Researcher: A phenylalanine on a loop marks this site on the target, a peroxiredoxin from Porticoccus sp.

The target sequence is: MSNKVPSVIFKTRVRGESVGGRSPFIWKDISTEDVFSGKNVVIFSLSAVFTETSSRNHLPDYDAKYEELKSLGVDDVYCLSVSAPFTMLQWAKNLGLKHVKMLPDSHGNFTRLMGMLVKKGPGEVSWRYSAHVVDGEIKQLFAETGMMDDCPDDPFECSDVDTMISYLKK

The starting design, a 69-residue minibinder, is: GESIEELKQRVIAAAREMMKWENPEVHDQMEKIYNVHMKLIMEGFKDKDLILEFFSLYDELEEIKKALQ

Here is the predicted structure of the unmutated complex.
């Protein structure tokens, strides 16, 4: 069994340089190597952006404790979702994030290969999880229990930032 | 009349449909809708005037989409 993160290309959009008061979106491909190679990384993934749990707790809590994560050796913190790039960027802007980086897994390839892709209605989303990844090797995975398609609940018991910090302090 | 919970579910459903659309021509309008949606999330969907504002902006989005087709 491999403890390495899946090798994928994240096909995402970023805002380009401002011209005439607007910042147009341009395509940007981001590889697994761009995110993980040679780095101590924390990732977390969530089932949907603009939900109460994700917007009030999961994402803001990681952003608020970024400096503590850095002091424990973490180089970058990424938030993943099976969501469109514009939607994730707008969500981050609305939350006033300062530190956490958005990593849209719009096609779901990384999430599927991590074994975390579930069905939700007519579409597919990520199960809620967090992971500590060092130079592409998964050192710890905190996946919420009870993973299932069309889960009627939104469990948030182990993928939170406090659990991650407690783990990193060991 | 619709309960607050029913209105909340309509907002959530409308937002999900909007999130499927990736046309740059509607991004400015989508931003206005996302701003109102975030305010609703943070105040717990209790402000009925804000719910009405969401739907007004969403109706405008639908008109913009028609004009693009």
């Amino acid at each position: 069994m491999s403890n390495k993160v899946p090798s994928v290309i994240f096909k995402t959009r970023v805002r380009g340089e401002s011209v005439g008061g607007r910042s147009p979106f341009i395509w940007k491909d981001i590889s697994t190597e761009d995110v993980f190679s040679g780095k101590n990384v924390v990732i977390f993934s969530l089932s949907a952006v603009f939900t109460e749990t994700s917007s009030r707790n999961h994402l803001p809590d990681y952003d608020a404790k970024y400096e503590e994560l850095k002091s424990l050796g973490v180089d970058d913190v990424y938030c993943l979702s099976v969501s469109a790039p514009f939607t994730m960027l707008q969500w981050a802007k609305n939350l006033g994030l300062k530190h956490v980086k958005m990593l849209p897994d719009s096609h779901g390839n990384f999430t599927r290969l991590m074994g975390m892709l579930v069905k939700k209605g007519p579409g597919e989303v990520s199960w809620r999880y967090s992971a500590h990844v060092v130079d592409g090797e998964i050192k710890q995975l905190f996946a919420e229990t009870g993973m299932m398609d069309d889960c009627p609940d939104d469990p948030f018991e182990c993928s939170d930032v406090d659990t991650m910090i407690s783990y990193l302090k060991k | 009349g619709e309960s607050i919970e029913e209105l909340k579910q309509r907002v959530i459903a409308a937002a999900r449909e909007m999130m499927k659309w990736e046309n740059p021509e509607v991004h400015d309008q989508m931003e206005k809708i996302y701003n109102v949606h975030m305010k609703l999330i943070m105040e717990g969907f209790k402000d009925k005037d804000l719910i009405l504002e969401f739907f007004s902006l969403y109706d405008e989005l639908e008109e913009i989409k028609k004009a693009l087709q």

How do they meet?

Modeller: The structures and binding effects are all computed, and would need experiments to confirm them. That phenylalanine, Phe50, lies against binder Met19 on helix 1 and Tyr34, His37, Met38 and Ile41 on helix 2. Target Phe86 meets binder His27 and Met30. Around these contacts, binder Lys8, Asp28 and Glu31 form salt bridges with target Glu52, Arg22 and Lys93, respectively.

Researcher: Is N35K in the binder a gain-of-affinity mutation?

Modeller: Yes, predicted affinity improves, and this mutant becomes the incumbent, the design that carries forward. Asn35 on helix 2 hydrogen-bonds to target Asn94, which lysine only grazes. However, binder Glu31 gains a salt bridge to target Arg15 and a hydrogen bond to Gln90, so the benefit may be indirect.

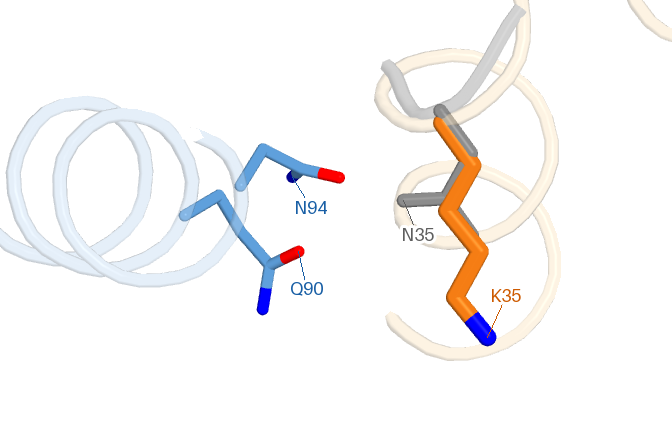
N35K is shown with the old side chain gray, the new one orange, and target Gln90 and Asn94 blue. Here and below, any dashes link polar atoms that lie close in one sampled model; only those that persist from model to model count as bonds in the text.

Researcher: What is the expected effect of P24K/M38Y/E43Y?

Modeller: It is expected to diminish binding greatly, so the incumbent stays. Binder Pro24 and Glu43 scarcely reach the target, whereas Met38 nestles among target Phe50, Ser55, Asn94 and Leu95. The mutant has no reliable bound pose. A rigid tyrosine may not fit where flexible methionine does, but the mutations cannot be judged separately.

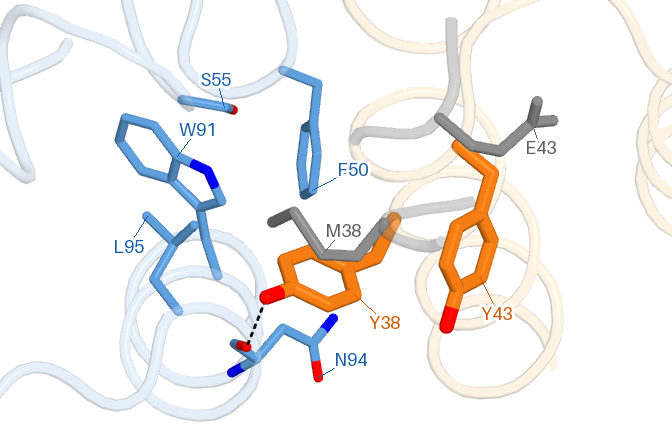
M38Y and E43Y are shown with target Phe50, Ser55, Trp91, Asn94 and Leu95.

Researcher: Would R16L/E22Y bind more weakly than the incumbent, or more strongly?

Modeller: Much more weakly, the prediction says. Arg16 on binder helix 1 only brushes target Ala48, but Glu22, in a binder loop, pairs with target Arg13 and rests on Ala84. Losing that charge pair could matter, although this double mutant cannot be placed with confidence.

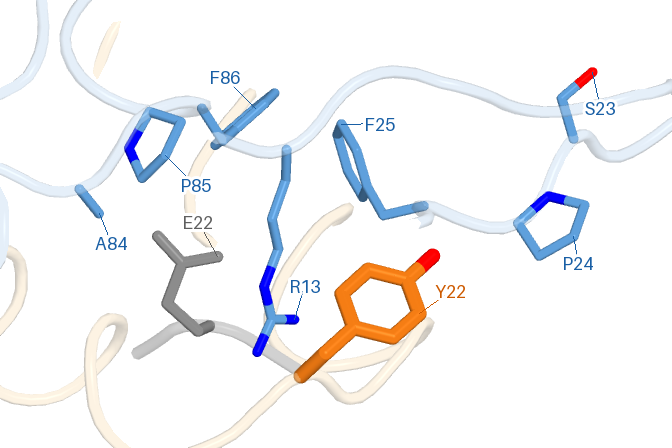
E22Y is shown with target residues including Arg13, Phe25, Ala84 and Phe86.

Researcher: What consequence does D28R have for binding?

Modeller: Modelled binding becomes far weaker. Asp28 on helix 2 forms a salt bridge with target Arg22. No dependable pose emerges, but reversing the charge plausibly turns attraction into repulsion.

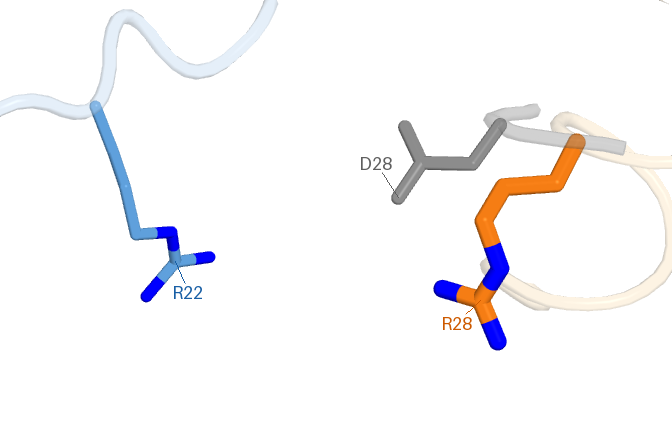
D28R is shown with target Arg22.

Researcher: Does E22Q/E43Y gain affinity?

Modeller: No, predicted affinity drops sharply. Glutamine keeps roughly the shape of binder Glu22 without the charge that attracts target Arg13. That is a possible cause, but the pose is uncertain, and the tyrosine replacing binder Glu43 near target Arg56 may contribute.

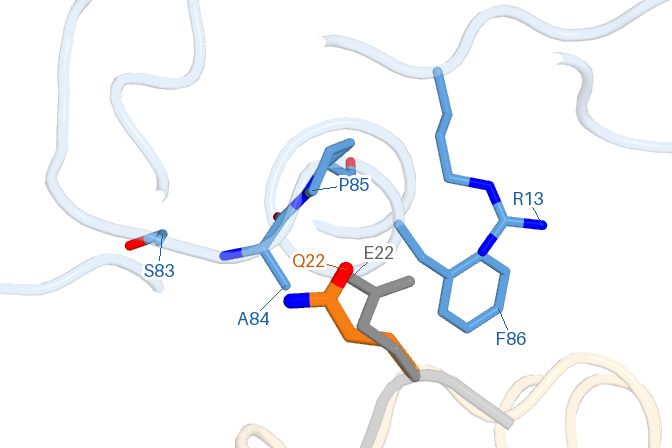
E22Q is laid onto the earlier design's pose, with target Arg13, Ala84 and Phe86.

Researcher: What should I expect from E31W?

Modeller: Expect greatly diminished binding. Glu31 on helix 2 pairs with target Arg15, and both lies against and hydrogen-bonds to Gln90. Bulky, uncharged tryptophan probably suits this polar patch poorly, though its contacts cannot be assigned.

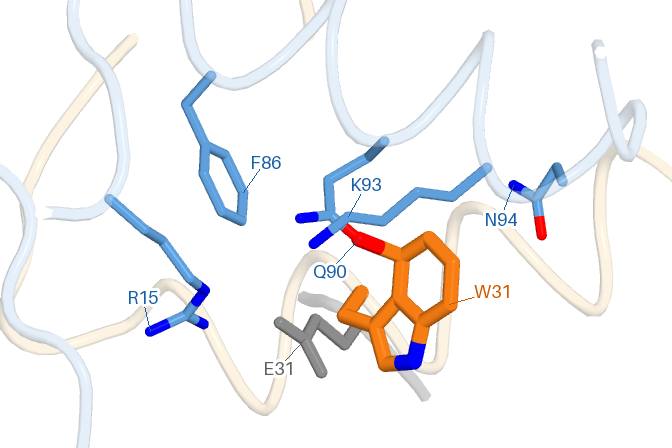
E31W is shown with target Arg15, Phe86, Gln90, Lys93 and Asn94.

Researcher: Would E22L bind more weakly or more strongly?

Modeller: More weakly, by prediction. Leucine makes only glancing contact with target Arg13 and Ala84, giving up the salt bridge and the packing, and binder His27 comes away from target Phe25. This mutation isolates position 22 and suggests that a hydrophobic side chain cannot stand in for the acid.

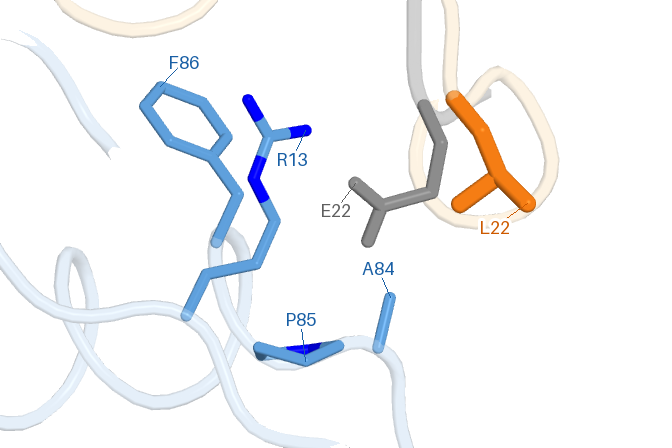
E22L is shown with target Arg13, Ala84, Pro85 and Phe86.

Researcher: What does D28P/H37R do to binding?

Modeller: Computed binding becomes far weaker, with no trustworthy pose. Proline removes the binder's partner for target Arg22 and may disturb helix 2. Arginine puts a long, charged side chain where binder His37 meets target Phe50. Either could be responsible.

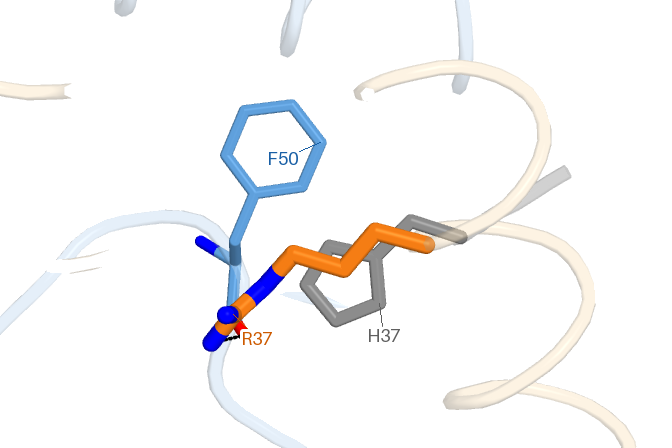
H37R is shown with target Phe50.

Researcher: Is I41F a gain-of-affinity mutation?

Modeller: No, it greatly reduces predicted affinity. Ile41 on helix 2 fits against target Phe50 and Glu52 while its backbone hydrogen-bonds to Arg56. The mutant's placement is unresolved, but an aromatic ring may be too large for that space.

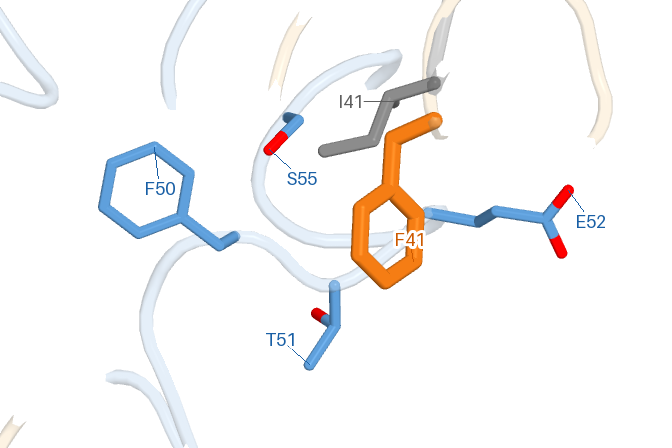
I41F is shown with target Phe50, Thr51, Glu52 and Ser55.

Researcher: What is the expected effect of G44W?

Modeller: Binding is expected to fall steeply. Gly44, in a binder loop, hardly contacts target Glu52 and Arg56. The loop may need glycine's backbone freedom or lack room for tryptophan; without a credible pose, both remain guesses.

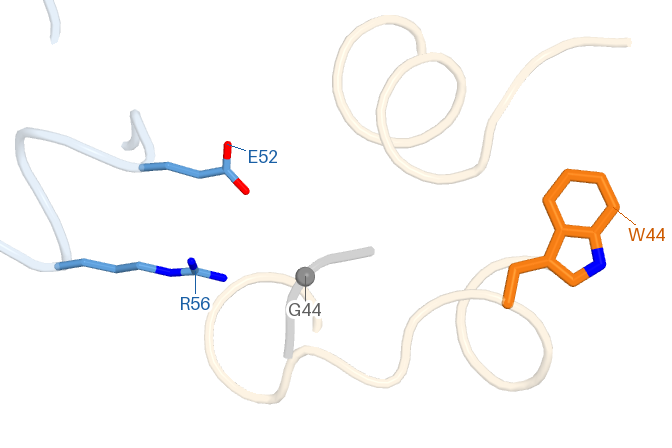
G44W is laid onto the earlier design's pose, with target Glu52 and Arg56.

Researcher: Would F45L be weaker than the incumbent, or stronger?

Modeller: Far weaker, as modelled, so the incumbent still carries only N35K. Binder Phe45, in the same loop, just skims target Glu52, and the mutant has no convincing pose. The contacts do not explain this loss.

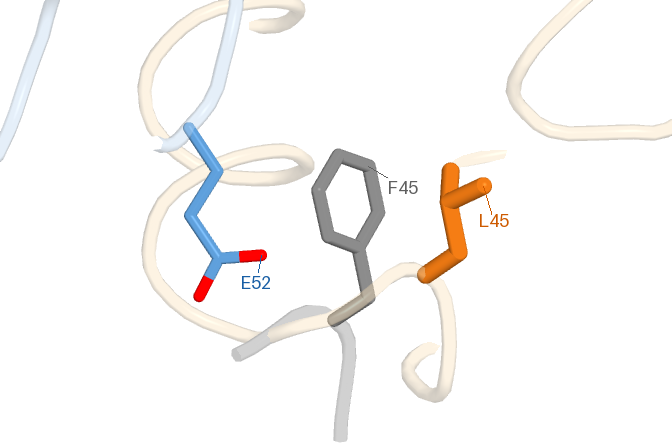
F45L is shown with target Glu52.

Researcher: What consequence does M19E have?

Modeller: Predicted binding becomes stronger, and M19E joins the incumbent. Met19 on helix 1 lies against target Phe50 and Thr87. Glutamate keeps Thr87, trades Phe50 for Ser83 and hydrogen-bonds to the backbone of target Ala84. That polar link may outweigh what is lost, which includes binder Glu22's packing against Ala84.

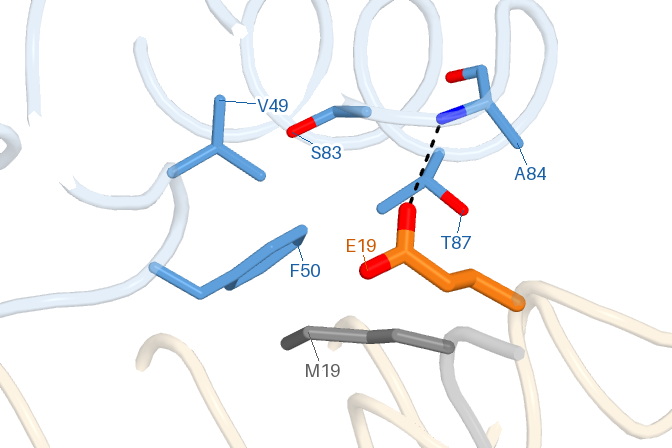
M19E is shown with target Val49, Phe50, Ser83, Ala84 and Thr87.

Researcher: Does E22H/G44W gain affinity?

Modeller: No, computed affinity is much lower, and the pose is undetermined. Histidine removes the binder's negative charge opposite target Arg13, while G44W is already heavily disfavored alone, so histidine's share is unclear.

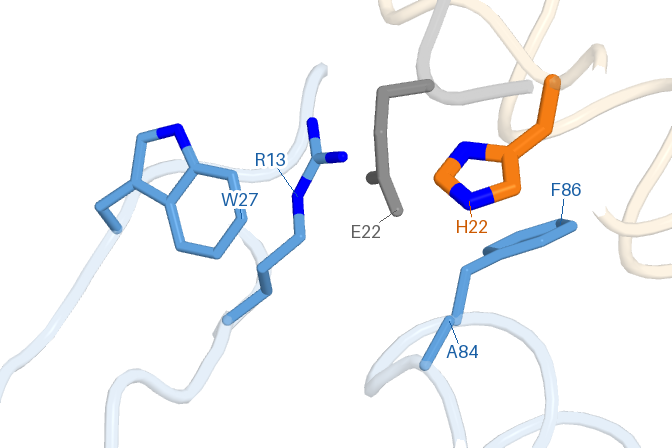
E22H is laid onto the earlier design's pose, with target Arg13, Trp27, Ala84 and Phe86.

Researcher: What effect is expected from H27L?

Modeller: It is expected to diminish binding greatly. His27 on helix 2 rests against target Phe86, but so does leucine, and binder Glu22 even gains a hydrogen bond to target Trp27. A ring or polar group may matter here, but the contacts leave the loss unexplained.

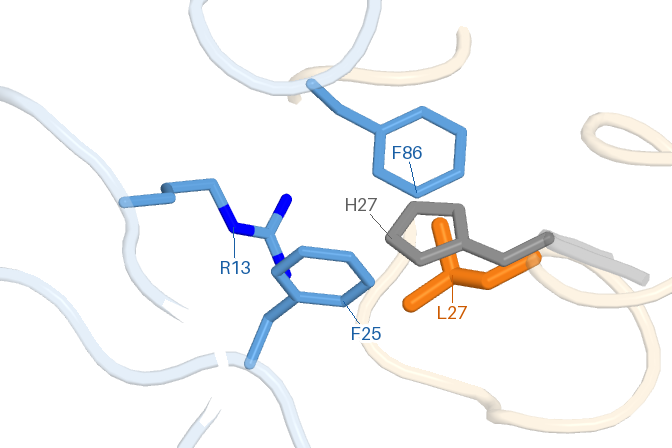
H27L is shown with target Arg13, Phe25 and Phe86.

Researcher: Would H27F/M42D bind more weakly or more strongly?

Modeller: More weakly in the prediction, so neither mutation is kept. Phenylalanine retains target Phe86 and adds Arg13 and Phe25, while binder Glu22 gains a hydrogen bond to Phe86's backbone. Further along helix 2, aspartate forfeits Met42's packing against target Ser55 and Arg56 and its backbone hydrogen bond to Arg56. Binder Met38 also loses Ser55. These losses may outweigh the ring's new contacts.

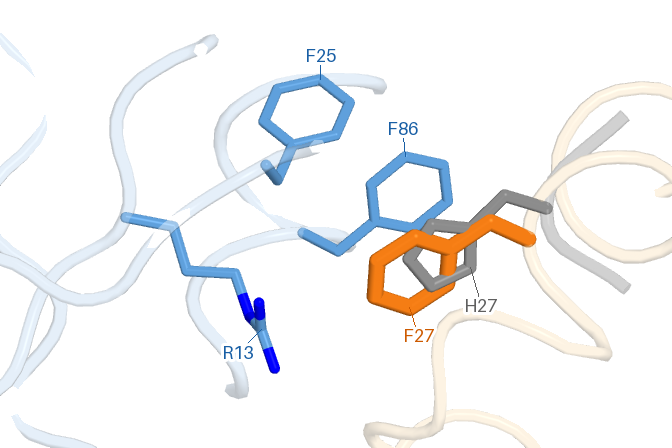
H27F is shown with target Arg13, Phe25 and Phe86.

Researcher: What does E22D/H27Y do to binding?

Modeller: Modelled binding becomes stronger, and both mutations enter the incumbent. Binder Asp22 preserves the salt bridge to target Arg13 and settles against Trp27. Binder Tyr27 keeps target Phe86, adds Phe25 and hydrogen-bonds to Arg13. A ring with a hydroxyl seems suited to this aromatic and charged patch, though neither mutation can take the credit alone.

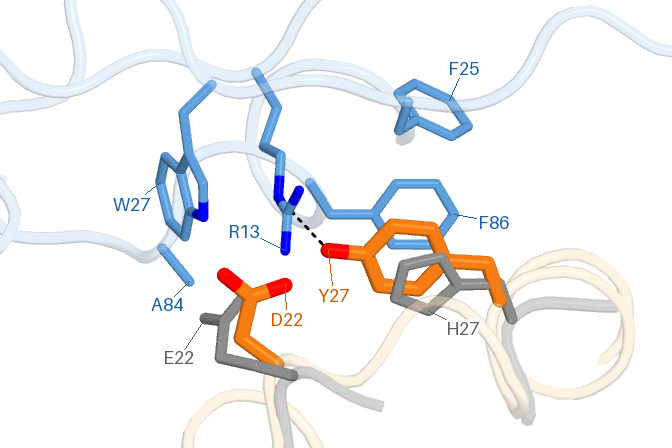
E22D and H27Y are shown with target Arg13, Phe25, Trp27, Ala84 and Phe86.

Researcher: Does E5K/K8R/H37Q gain affinity?

Modeller: Yes, predicted affinity improves, and this becomes the incumbent. On binder helix 1, position 5 has no lasting target contact either way, while Arg8 keeps the salt bridge to target Glu52 and adds packing against it. On helix 2, Gln37 meets target Phe50 as histidine does, and Ile41 gains target Thr51. Meanwhile, binder Glu19 and Tyr34 lose packing with target Ala84 and Phe86, respectively, and Met42 loses its backbone hydrogen bond to target Arg56. A closer fit around Glu52 may help, but no mutation is isolated.

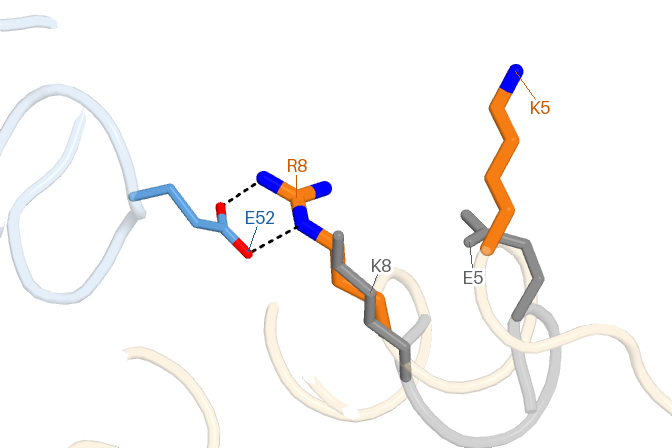
K8R and E5K are shown with target Glu52.

Researcher: What is the expected effect of D28Q?

Modeller: Binding is expected to weaken greatly, so the incumbent stands. Glutamine loses the salt bridge to target Arg22 and finds no stable replacement. Binder Glu19 also loses its hydrogen bond to target Ala84, although Tyr34 regains target Phe86 and Met42 its backbone bond to Arg56. Together with D28R, this suggests that position 28 needs the negative charge.

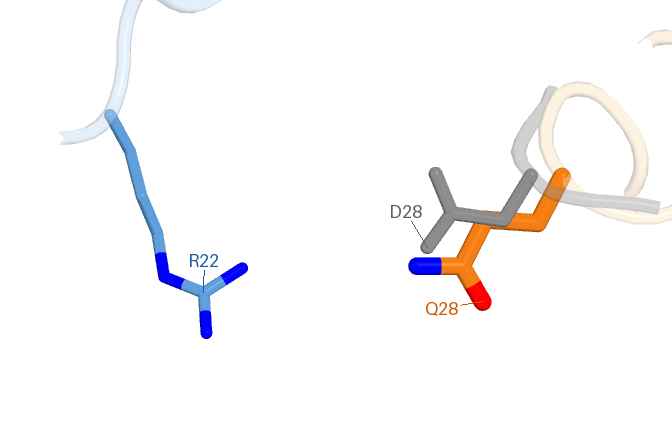
D28Q is shown with target Arg22.

Researcher: Which design is best overall?

Modeller: The one carrying E5K/K8R/M19E/E22D/H27Y/N35K/H37Q, which has a confidently modelled interface and is predicted to bind far better than the start.

Its sequence is: GESIKELRQRVIAAAREMEKWDNPEVYDQMEKIYKVQMKLIMEGFKDKDLILEFFSLYDELEEIKKALQ

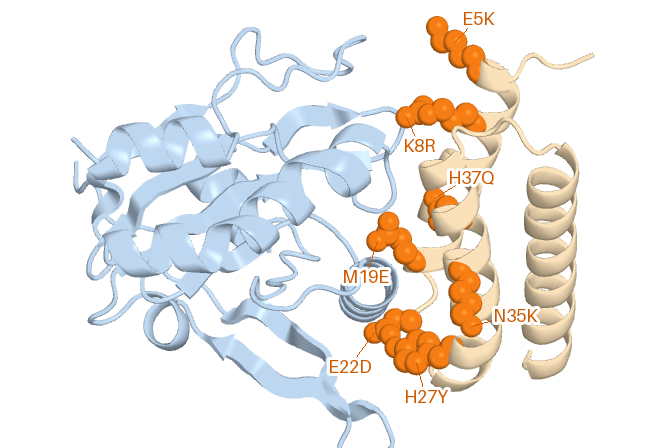
The final complex shows the target pale blue, the binder pale orange, and side chains that differ from the start as orange spheres.

Researcher: What does this target want from a binder?

Modeller: The predictions favor a helix that covers target Phe50 with binder Tyr34, Gln37, Met38 and Ile41, with Met42 beside target Ser55. Aliphatic side chains appear to suit positions 38, 41 and 42. At target Phe86 they favor binder Met30 and Tyr27, an aromatic residue that can also hydrogen-bond.

Around that core, they favor complementary charges: acids at binder positions 22, 28 and 31 facing target Arg13, Arg22 and Lys93 or Arg15, respectively, and a basic residue at position 8 facing target Glu52. Binder Glu19 adds a hydrogen bond to the target's backbone.

They disfavor removing the acids at binder positions 22, 28 and 31, putting aromatic bulk at 41 or 44, and putting leucine at 27 or 45. Tyrosine at 38 and aspartate at 42 also look unfavorable, though that evidence comes only from combined mutations.